# Fitting a nanobody to an Hpt domain

The site on this Hpt domain-containing protein from Maridesulfovibrio sp. poses a mixed chemical problem. Its helices and a neighbouring stretch near the N-terminus display hydrophobic side chains among acidic and basic ones. A binder has to cover the nonpolar surface while accommodating charges that are costly to remove from water.

Target sequence: MPVFSRIKVTVEPEIYELVPVFMESLSSELAIMANCAEDRDYELMREMLHSSKGAALTFGFTVYAAELEVLHQHTLDRAEDEIRIVLIKLRKLLDNCVFIPAS

Starting nanobody (VHH): QVQLQESGGGSVQAGGSLRLSCVASGSISSIYRMDWYRQAPGKQRELVAGIYSEGFIFYGDFVKGRFTISRDNAKNTVYLQMDSLKPEDTAVYYCAANVIGPSGTAYEYWGHGTQVTVSS

Predicted starting complex, target first:
């Protein structure tokens, strides 16, 4: 079985203890965005994107924020297949990250 | 502003191997992720593998260890090593690059694709 590297995210020490709550929030919002894609509820999708991107940037999860911007562009274009693919990438990022407090 | 060129496709018998290459040129320092996708006629495009600039690698669920993505930064090239090929792997394989511009805008660039054909 190949060993895949985790994506390391550097976070400010003052908020490191909040990482579990932050991760639960991202996971919950990702589930909502997946439902929005199925229901074609693009208004709620954009609300969730905005919320998740703000949180991701606050915690230094810049690659997650970048993927949310890609998702936002595909939502504007109503590109359903591309939306589904980015949602898969977002899930994989959440499942394979580790947060490290900054020195 | 990023140009991608795939190569290495072709025909092979089931059980064989192929190595695809994707050479990136242009504004390559802004690339944060490169991916391989595939699309067979009449089917949805599906993610095969991706590699982030910091080295994180992910695969589509169907890969099951048969394919390996890798990168040579000196050549600005991403590879897809495909082993134990099956007829169901027959598809056009596309390279893609994702960049974030200065304003935070996301851009996605695609290659032209390379055909892989696996005969039984």
């Amino acid at each position: 079985m190949p060993v895949f590297s985790r994506i390391k995210v550097t976070v400010e020490p003052e908020i490191y203890e909040l990482v579990p709550v932050f991760m639960e929030s991202l996971s919950s919002e990702l589930a909502i965005m997946a439902n929005c894609a199925e229901d074609r509820d693009y208004e709620l999708m954009r609300e969730m994107l905005h919320s998740s991107k703000g949180a991701a940037l606050t915690f230094g999860f810049t690659v997650y924020a970048a993927e949310l911007e890609v998702l936002h562009q595909h939502t504007l274009d109503r590109a359903e297949d591309e939306i589904r693919i980015v949602l898969i990438k977002l899930r994989k990022l959440l499942d394979n990250c580790v947060f490290i407090p900054a020195s | 502003q990023v140009q991608l060129q795939e190569s290495g496709g072709g025909s092979v018998q089931a059980g064989g191997s192929l190595r695809l290459s994707c050479v990136a040129s242009g504004s390559i320092s802004s690339i944060y992720r490169m991916d391989w996708y595939r699309q067979a006629p009449g089917k949805q495009r599906e993610l095969v593998a991706g590699i982030y600039s910091e080295g994180f690698i992910f695969y589509g669920d169907f890969v099951k260890g048969r394919f390996t993505i890798s990168r040579d930064n000196a050549k600005n090239t991403v590879y897809l090593q495909m082993d134990s090929l099956k007829p169901e792997d027959t598809a056009v394989y596309y390279c893609a690059a994702n960049v974030i511009g200065p304003s935070g805008t996301a851009y996605e660039y695609w290659g032209h694709g390379t055909q892989v054909t696996v005969s039984s």

Residues are numbered sequentially along each chain, without an antibody numbering scheme. Every structure and binding outcome here is a computed prediction, with no experimental measurement behind it.

In the starting model, the binder's CDR1 sat near target Glu67 and Lys89. CDR2 covered a hydrophobic patch of target Ile7, Val63 and Leu93, while CDR3 met target Ala66, Glu69 and Val70.

## 1. I57R and T105A

Scoring I57R with T105A suggested essentially unchanged predicted binding. Binder position 57 in CDR2 only grazed target Phe4 and Ser5 before and after, as did position 105 in CDR3 with target Glu69. Both side chains were probably too peripheral to matter much, and the starting design was retained.

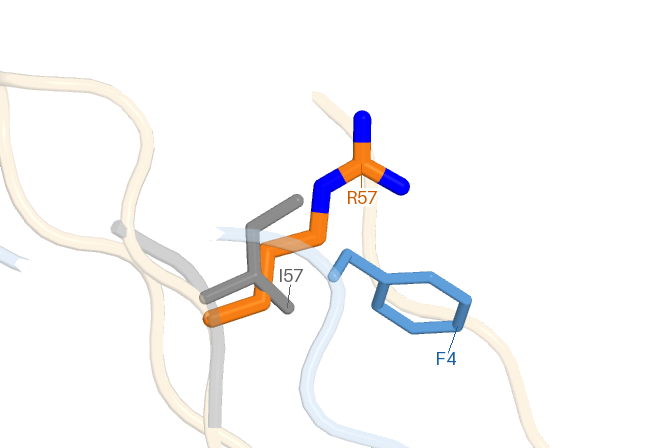
I57R near target Phe4, with the old side chain gray, the new one orange and target residues blue. Only one of the repeated predictions is pictured each time, with dashes for its possible hydrogen bonds; the discussion ignores those that don't recur across predictions.

## 2. E54Y

On a quick computational pass, E54Y seemed to hurt binding badly. Binder Glu54 in CDR2 had only brushed target Val63, and the variant could not be placed reliably on the target. That sparse contact did not explain so large a loss. The swap was dropped.

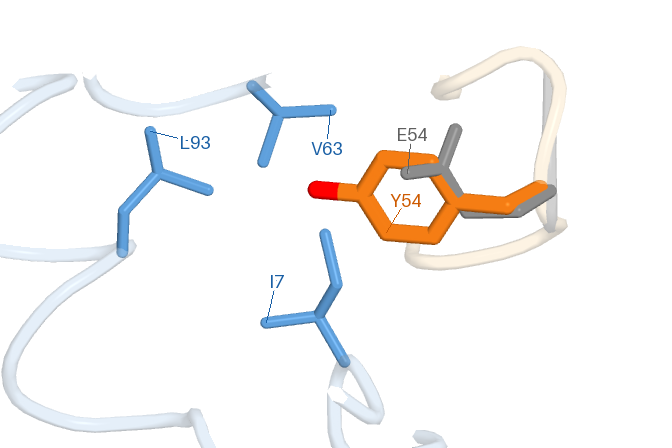
E54Y laid onto the earlier design's pose, beside target Ile7, Val63 and Leu93.

## 3. F56L

The F56L variant was expected to bind more tightly than the starting design. Binder Phe56 in CDR2 had rested against target Ser5, Ile7, Leu93 and Asn96. Leucine kept the last three and exchanged Ser5 for target Lys92. Its branched hydrocarbon may have fitted this patch more comfortably, although a few framework contacts were lost. F56L was carried forward.

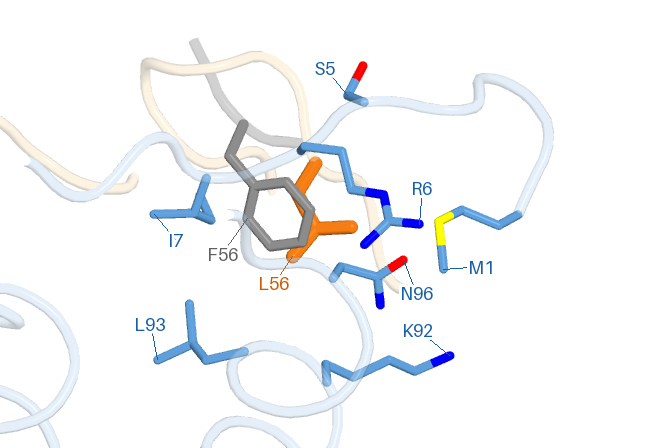
F56L among target Ser5, Ile7, Lys92, Leu93 and Asn96.

## 4. F58G

F58G against the best design so far was a tie in predicted binding. Binder Phe58 in CDR2 had lain along target Lys89 and Lys92, whereas glycine scarcely reached Lys92. The backbone of binder Ile57 gained a hydrogen bond to that lysine, perhaps compensating, while binder Arg33 lost its salt bridge to target Glu67. Phe58 stayed.

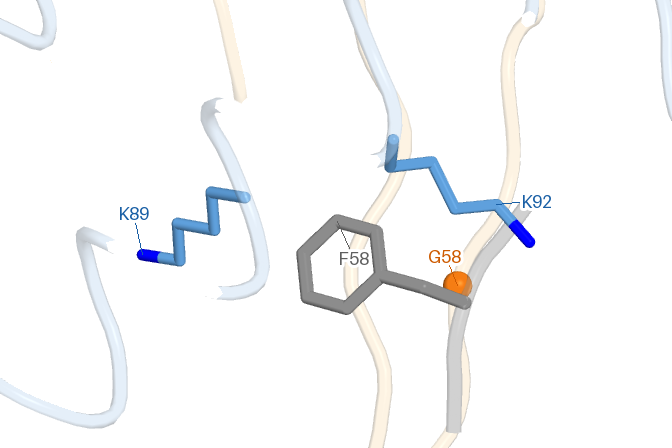
F58G beside target Lys89 and Lys92.

## 5. E54W

Scoring E54W pointed to poorer predicted binding. Binder Glu54 by now leaned on target Ile7. Tryptophan spread across target Ser5, Arg6, Ile7, Val63 and Leu93 and hydrogen-bonded to the Ser5 backbone, but binder Leu56 lost its contact with Ile7. Together with E54Y, this suggested that an aromatic ring here crowds its neighbours, or that the acid itself is useful. Glu54 was kept.

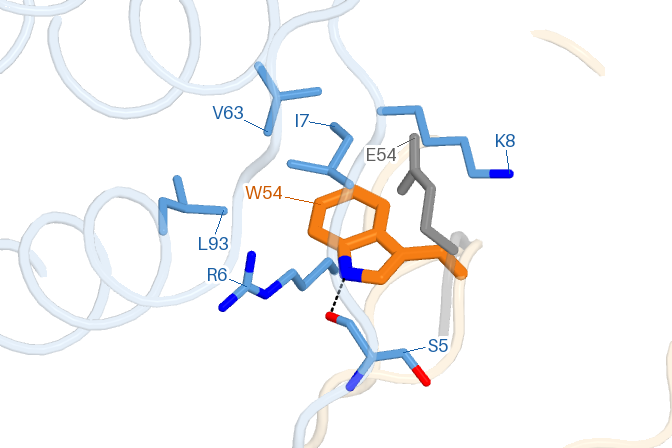
E54W with target Ser5, Arg6, Ile7, Val63 and Leu93.

## 6. G55A

At first look, G55A seemed to weaken modelled binding. The backbone of binder Gly55 in CDR2 had hydrogen-bonded to target Ser5, and alanine left only a glancing contact. Glycine allows backbone angles that other residues find costly, so even one methyl group may have bent the loop away. The swap was discarded.

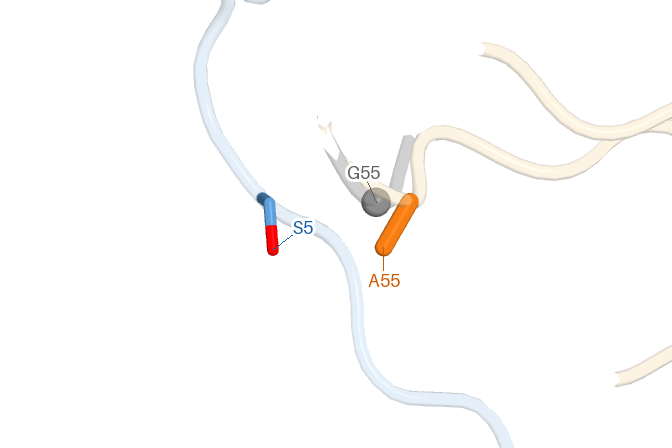
G55A next to target Ser5.

## 7. L56A

One would expect the L56A variant to bind far more weakly than the best design so far. Binder Leu56 had nestled among target Ile7, Lys92, Leu93 and Asn96, and with alanine no trustworthy arrangement of the complex emerged. A methyl group was probably too small to cover this patch. Leu56 remained.

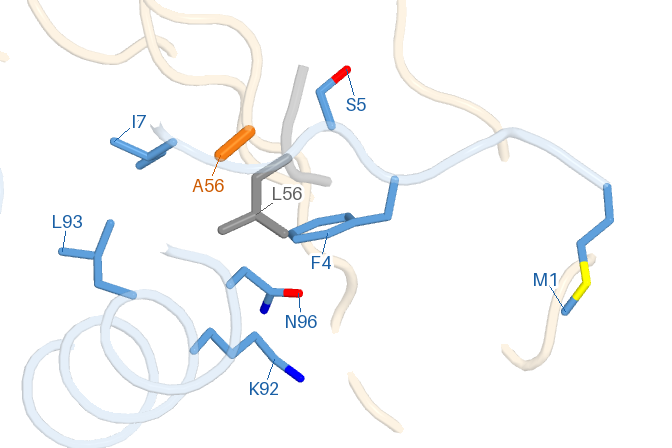
L56A among target Ile7, Lys92, Leu93 and Asn96.

## 8. Y52F

Against Y52F, the best design so far held a large predicted advantage. Binder Tyr52 in CDR2 had set its ring against target Ile7, Val63 and Leu93 and hydrogen-bonded to target Glu67. Phenylalanine lacks only the hydroxyl, yet the binding geometry became uncertain. That group apparently mattered in this setting, possibly by orienting the ring. Tyr52 was retained.

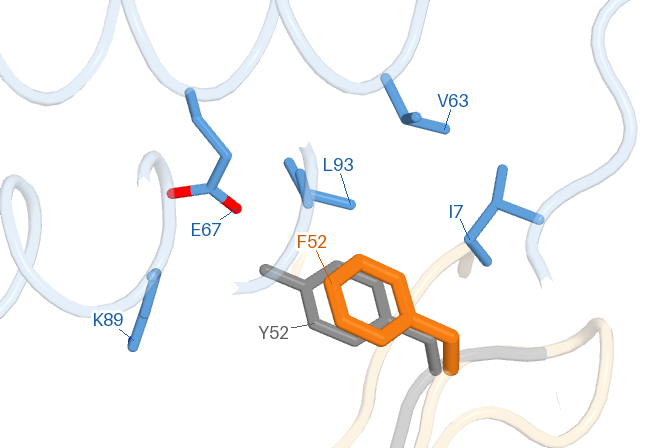
Y52F with target Ile7, Val63, Glu67, Lys89 and Leu93.

## 9. Y32A and Y52K

Scoring Y32A with Y52K suggested much poorer computed binding. Binder Tyr32 in CDR1 had covered target Val63, Ala66 and Glu67, adjoining the surface held by binder Tyr52. Without the two rings, the model found no convincing placement. Lost nonpolar packing was a plausible cause, but the two effects could not be separated. Neither swap was kept.

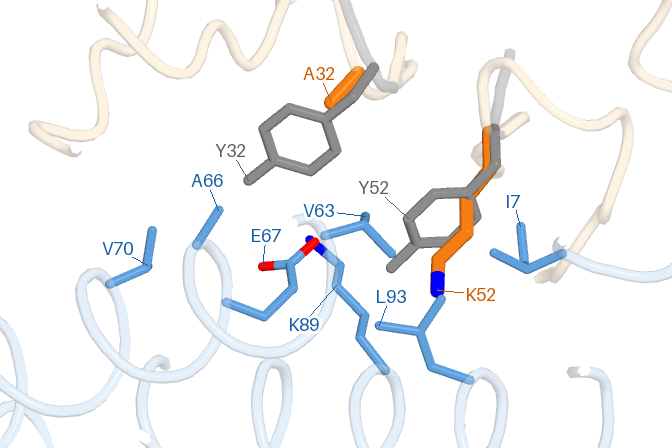
Y52K and Y32A laid onto the earlier design's pose, near target Ile7, Val63, Ala66, Glu67 and Leu93.

## 10. L56K

A quick pass on L56K indicated severe harm to predicted binding. The variant had no dependable pose from which to read contacts. Lysine would have brought a positive charge to where binder Leu56 had met hydrophobic target Ile7 and Leu93 and positive target Lys92, a likely mismatch on both counts. The swap was rejected.

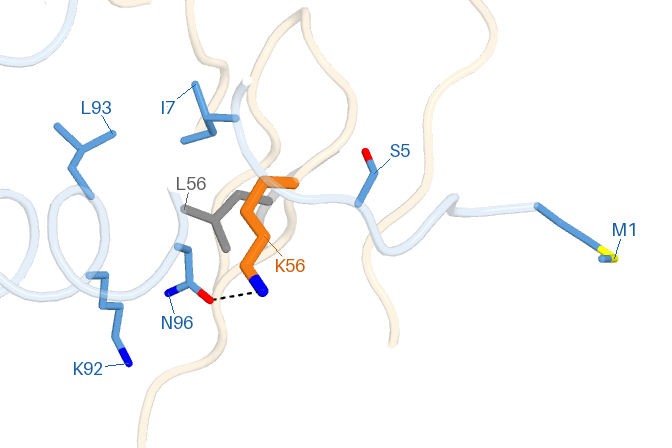
L56K among target Ile7, Lys92, Leu93 and Asn96.

## 11. A106L

The A106L variant was expected to bind about as tightly as the best design so far. Binder Ala106 in CDR3 had skimmed target Ala66, Glu69 and Val70, and leucine settled onto the first two. Meanwhile, binder Tyr32 lost its packing against target Glu67, and the backbone hydrogen bond to target Ser5 moved from binder Gly55 to Glu54. Gains and losses may have cancelled, and Ala106 stayed.

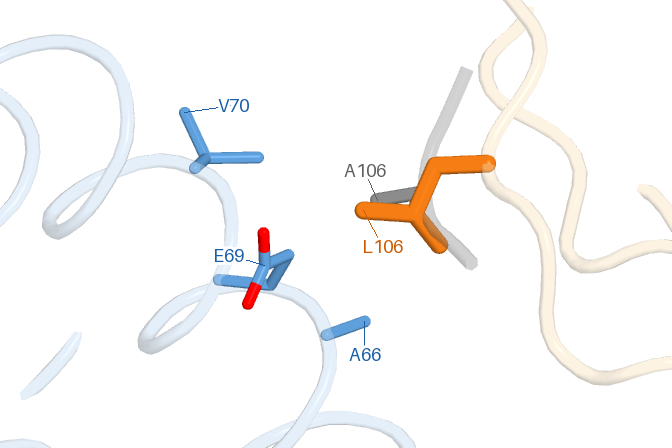
A106L beside target Ala66, Glu69 and Val70.

## 12. Y52H

Y52H against the best design so far went heavily to the latter in predicted binding. Histidine is aromatic and can form hydrogen bonds, but it left the complex poorly defined. Its smaller, more polar ring probably could not match the reach of binder Tyr52 from target Ile7, Val63 and Leu93 across to Glu67. The swap was set aside.

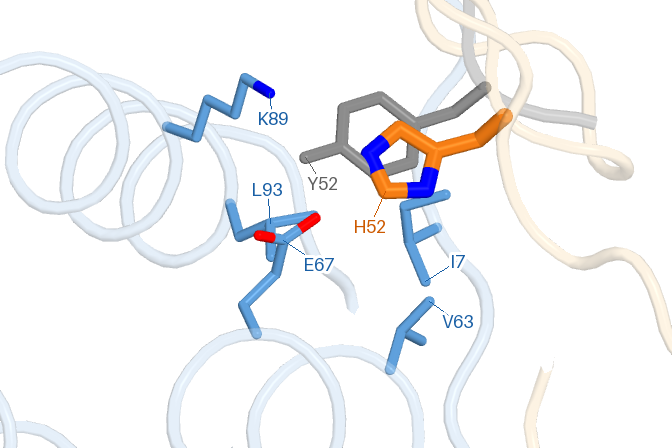
Y52H with target Ile7, Val63, Glu67, Lys89 and Leu93.

## 13. I100M

Scoring I100M suggested better predicted binding. Binder Ile100 in CDR3 had packed only against target Ala66, while methionine also reached target Thr62 and Val63. Its longer, flexible chain seemed to follow the helix surface more closely, outweighing a lost contact between binder Phe58 and target Lys92. I100M joined F56L in the best design so far.

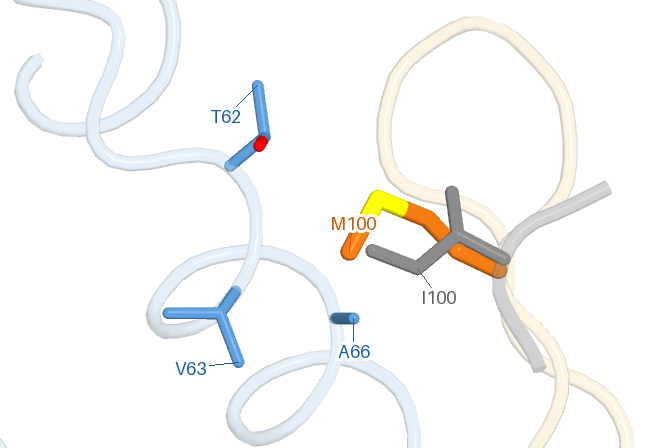
I100M against target Thr62, Val63 and Ala66.

## 14. R33L

On a quick pass, R33L seemed to help modelled binding. Binder Arg33 in CDR1 had formed a salt bridge with target Glu67, but it also pressed its positive charge close to target Lys89. Leucine kept the packing against that lysine without the repulsion, a relief that was plausibly worth more than the salt bridge.

Binder Tyr37, Gln44 and Phe58 gained contacts with target Ile85, Asp81 and Lys92, respectively. Binder Tyr52 lost its hydrogen bond to target Glu67, so that bond was not needed in every setting. R33L was carried forward.

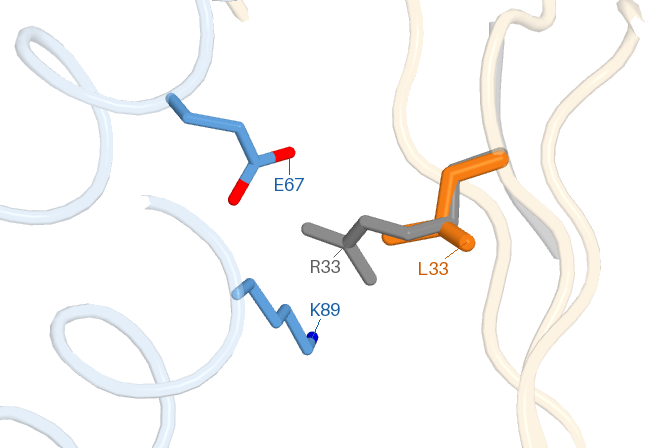
R33L near target Glu67 and Lys89.

## 15. Y52K

With Y52K alone, one would expect far weaker binding than in the best design so far. Binder Tyr52 had still covered target Ile7, Val63 and Leu93, and the lysine variant gave no credible docking geometry. Since the hydrogen bond to target Glu67 was already gone, the likelier problem was exchanging a ring for a charge on a hydrophobic patch. Tyr52 stayed.

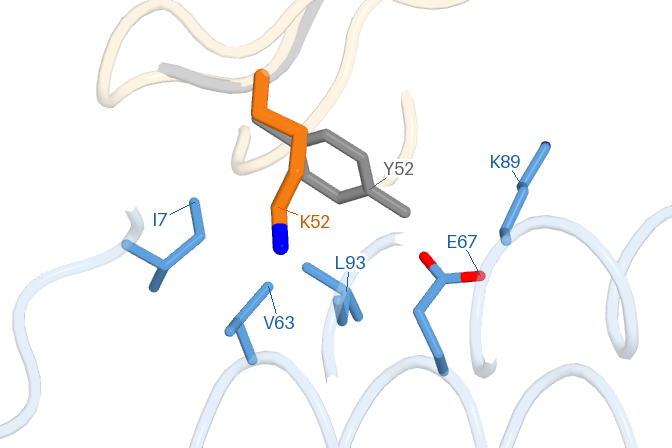
Y52K laid onto the earlier design's pose, with target Ile7, Val63, Glu67, Lys89 and Leu93.

## 16. D35Y and L56Y

Comparing D35Y plus L56Y with the best design so far gave the predicted advantage to the variant. In CDR1, binder Asp35 had formed a salt bridge with target Lys89, whereas Tyr35 lay against target Ile85 and Lys89. Binder Tyr37 lost its contacts with those two residues, while binder Gln44 and Arg45 engaged target Arg84 and Asp81.

Binder Leu56 had by then packed only against target Ile7 and Asn96. Tyr56 added target Ser5, Arg6 and Leu93, and hydrogen-bonded to target Asn96 and the Lys92 backbone. A ring with a polar tip plausibly suited this hydrophobic patch and its polar rim. Both swaps were kept, though neither could be credited alone.

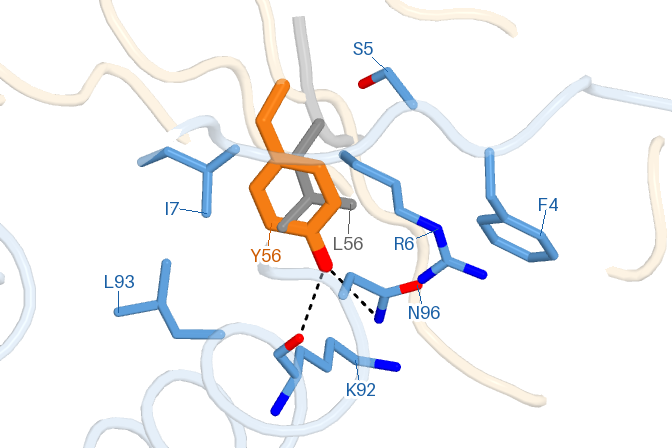
L56Y among target Ser5, Arg6, Ile7, Lys92, Leu93 and Asn96.

## The resulting design

The best design overall carried R33L, D35Y, F56Y (by way of leucine) and I100M. It was predicted to bind far better than the start, with a confidently modelled interface.

Final sequence: QVQLQESGGGSVQAGGSLRLSCVASGSISSIYLMYWYRQAPGKQRELVAGIYSEGYIFYGDFVKGRFTISRDNAKNTVYLQMDSLKPEDTAVYYCAANVMGPSGTAYEYWGHGTQVTVSS

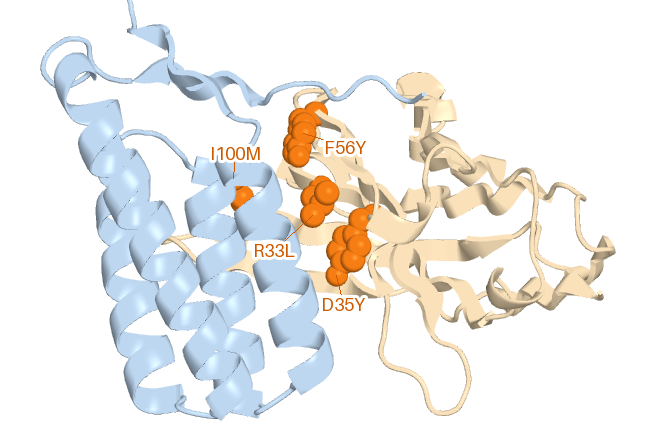
The whole final complex, with the target pale blue, the binder pale orange and side chains that differ from the start as orange spheres.

## What this target wants from a binder

The predictions favored a CDR2 anchored on target Ile7, Val63 and Leu93. Binder position 52 called for tyrosine over phenylalanine, histidine or lysine. Position 56 needed a substantial uncharged side chain, with leucine preferred to phenylalanine and tyrosine doing well alongside D35Y.

Around target Lys89, the models favored uncharged packing from binder Leu33 and, within that paired swap, Tyr35. At binder position 100, they preferred methionine reaching across target Thr62, Val63 and Ala66. The swaps tried at binder positions 57, 58, 105 and 106 made little difference.

The predictions argued against large aromatics at binder position 54, alanine in place of Gly55, a very small side chain at 56, and positive charge at 33, 52 or 56.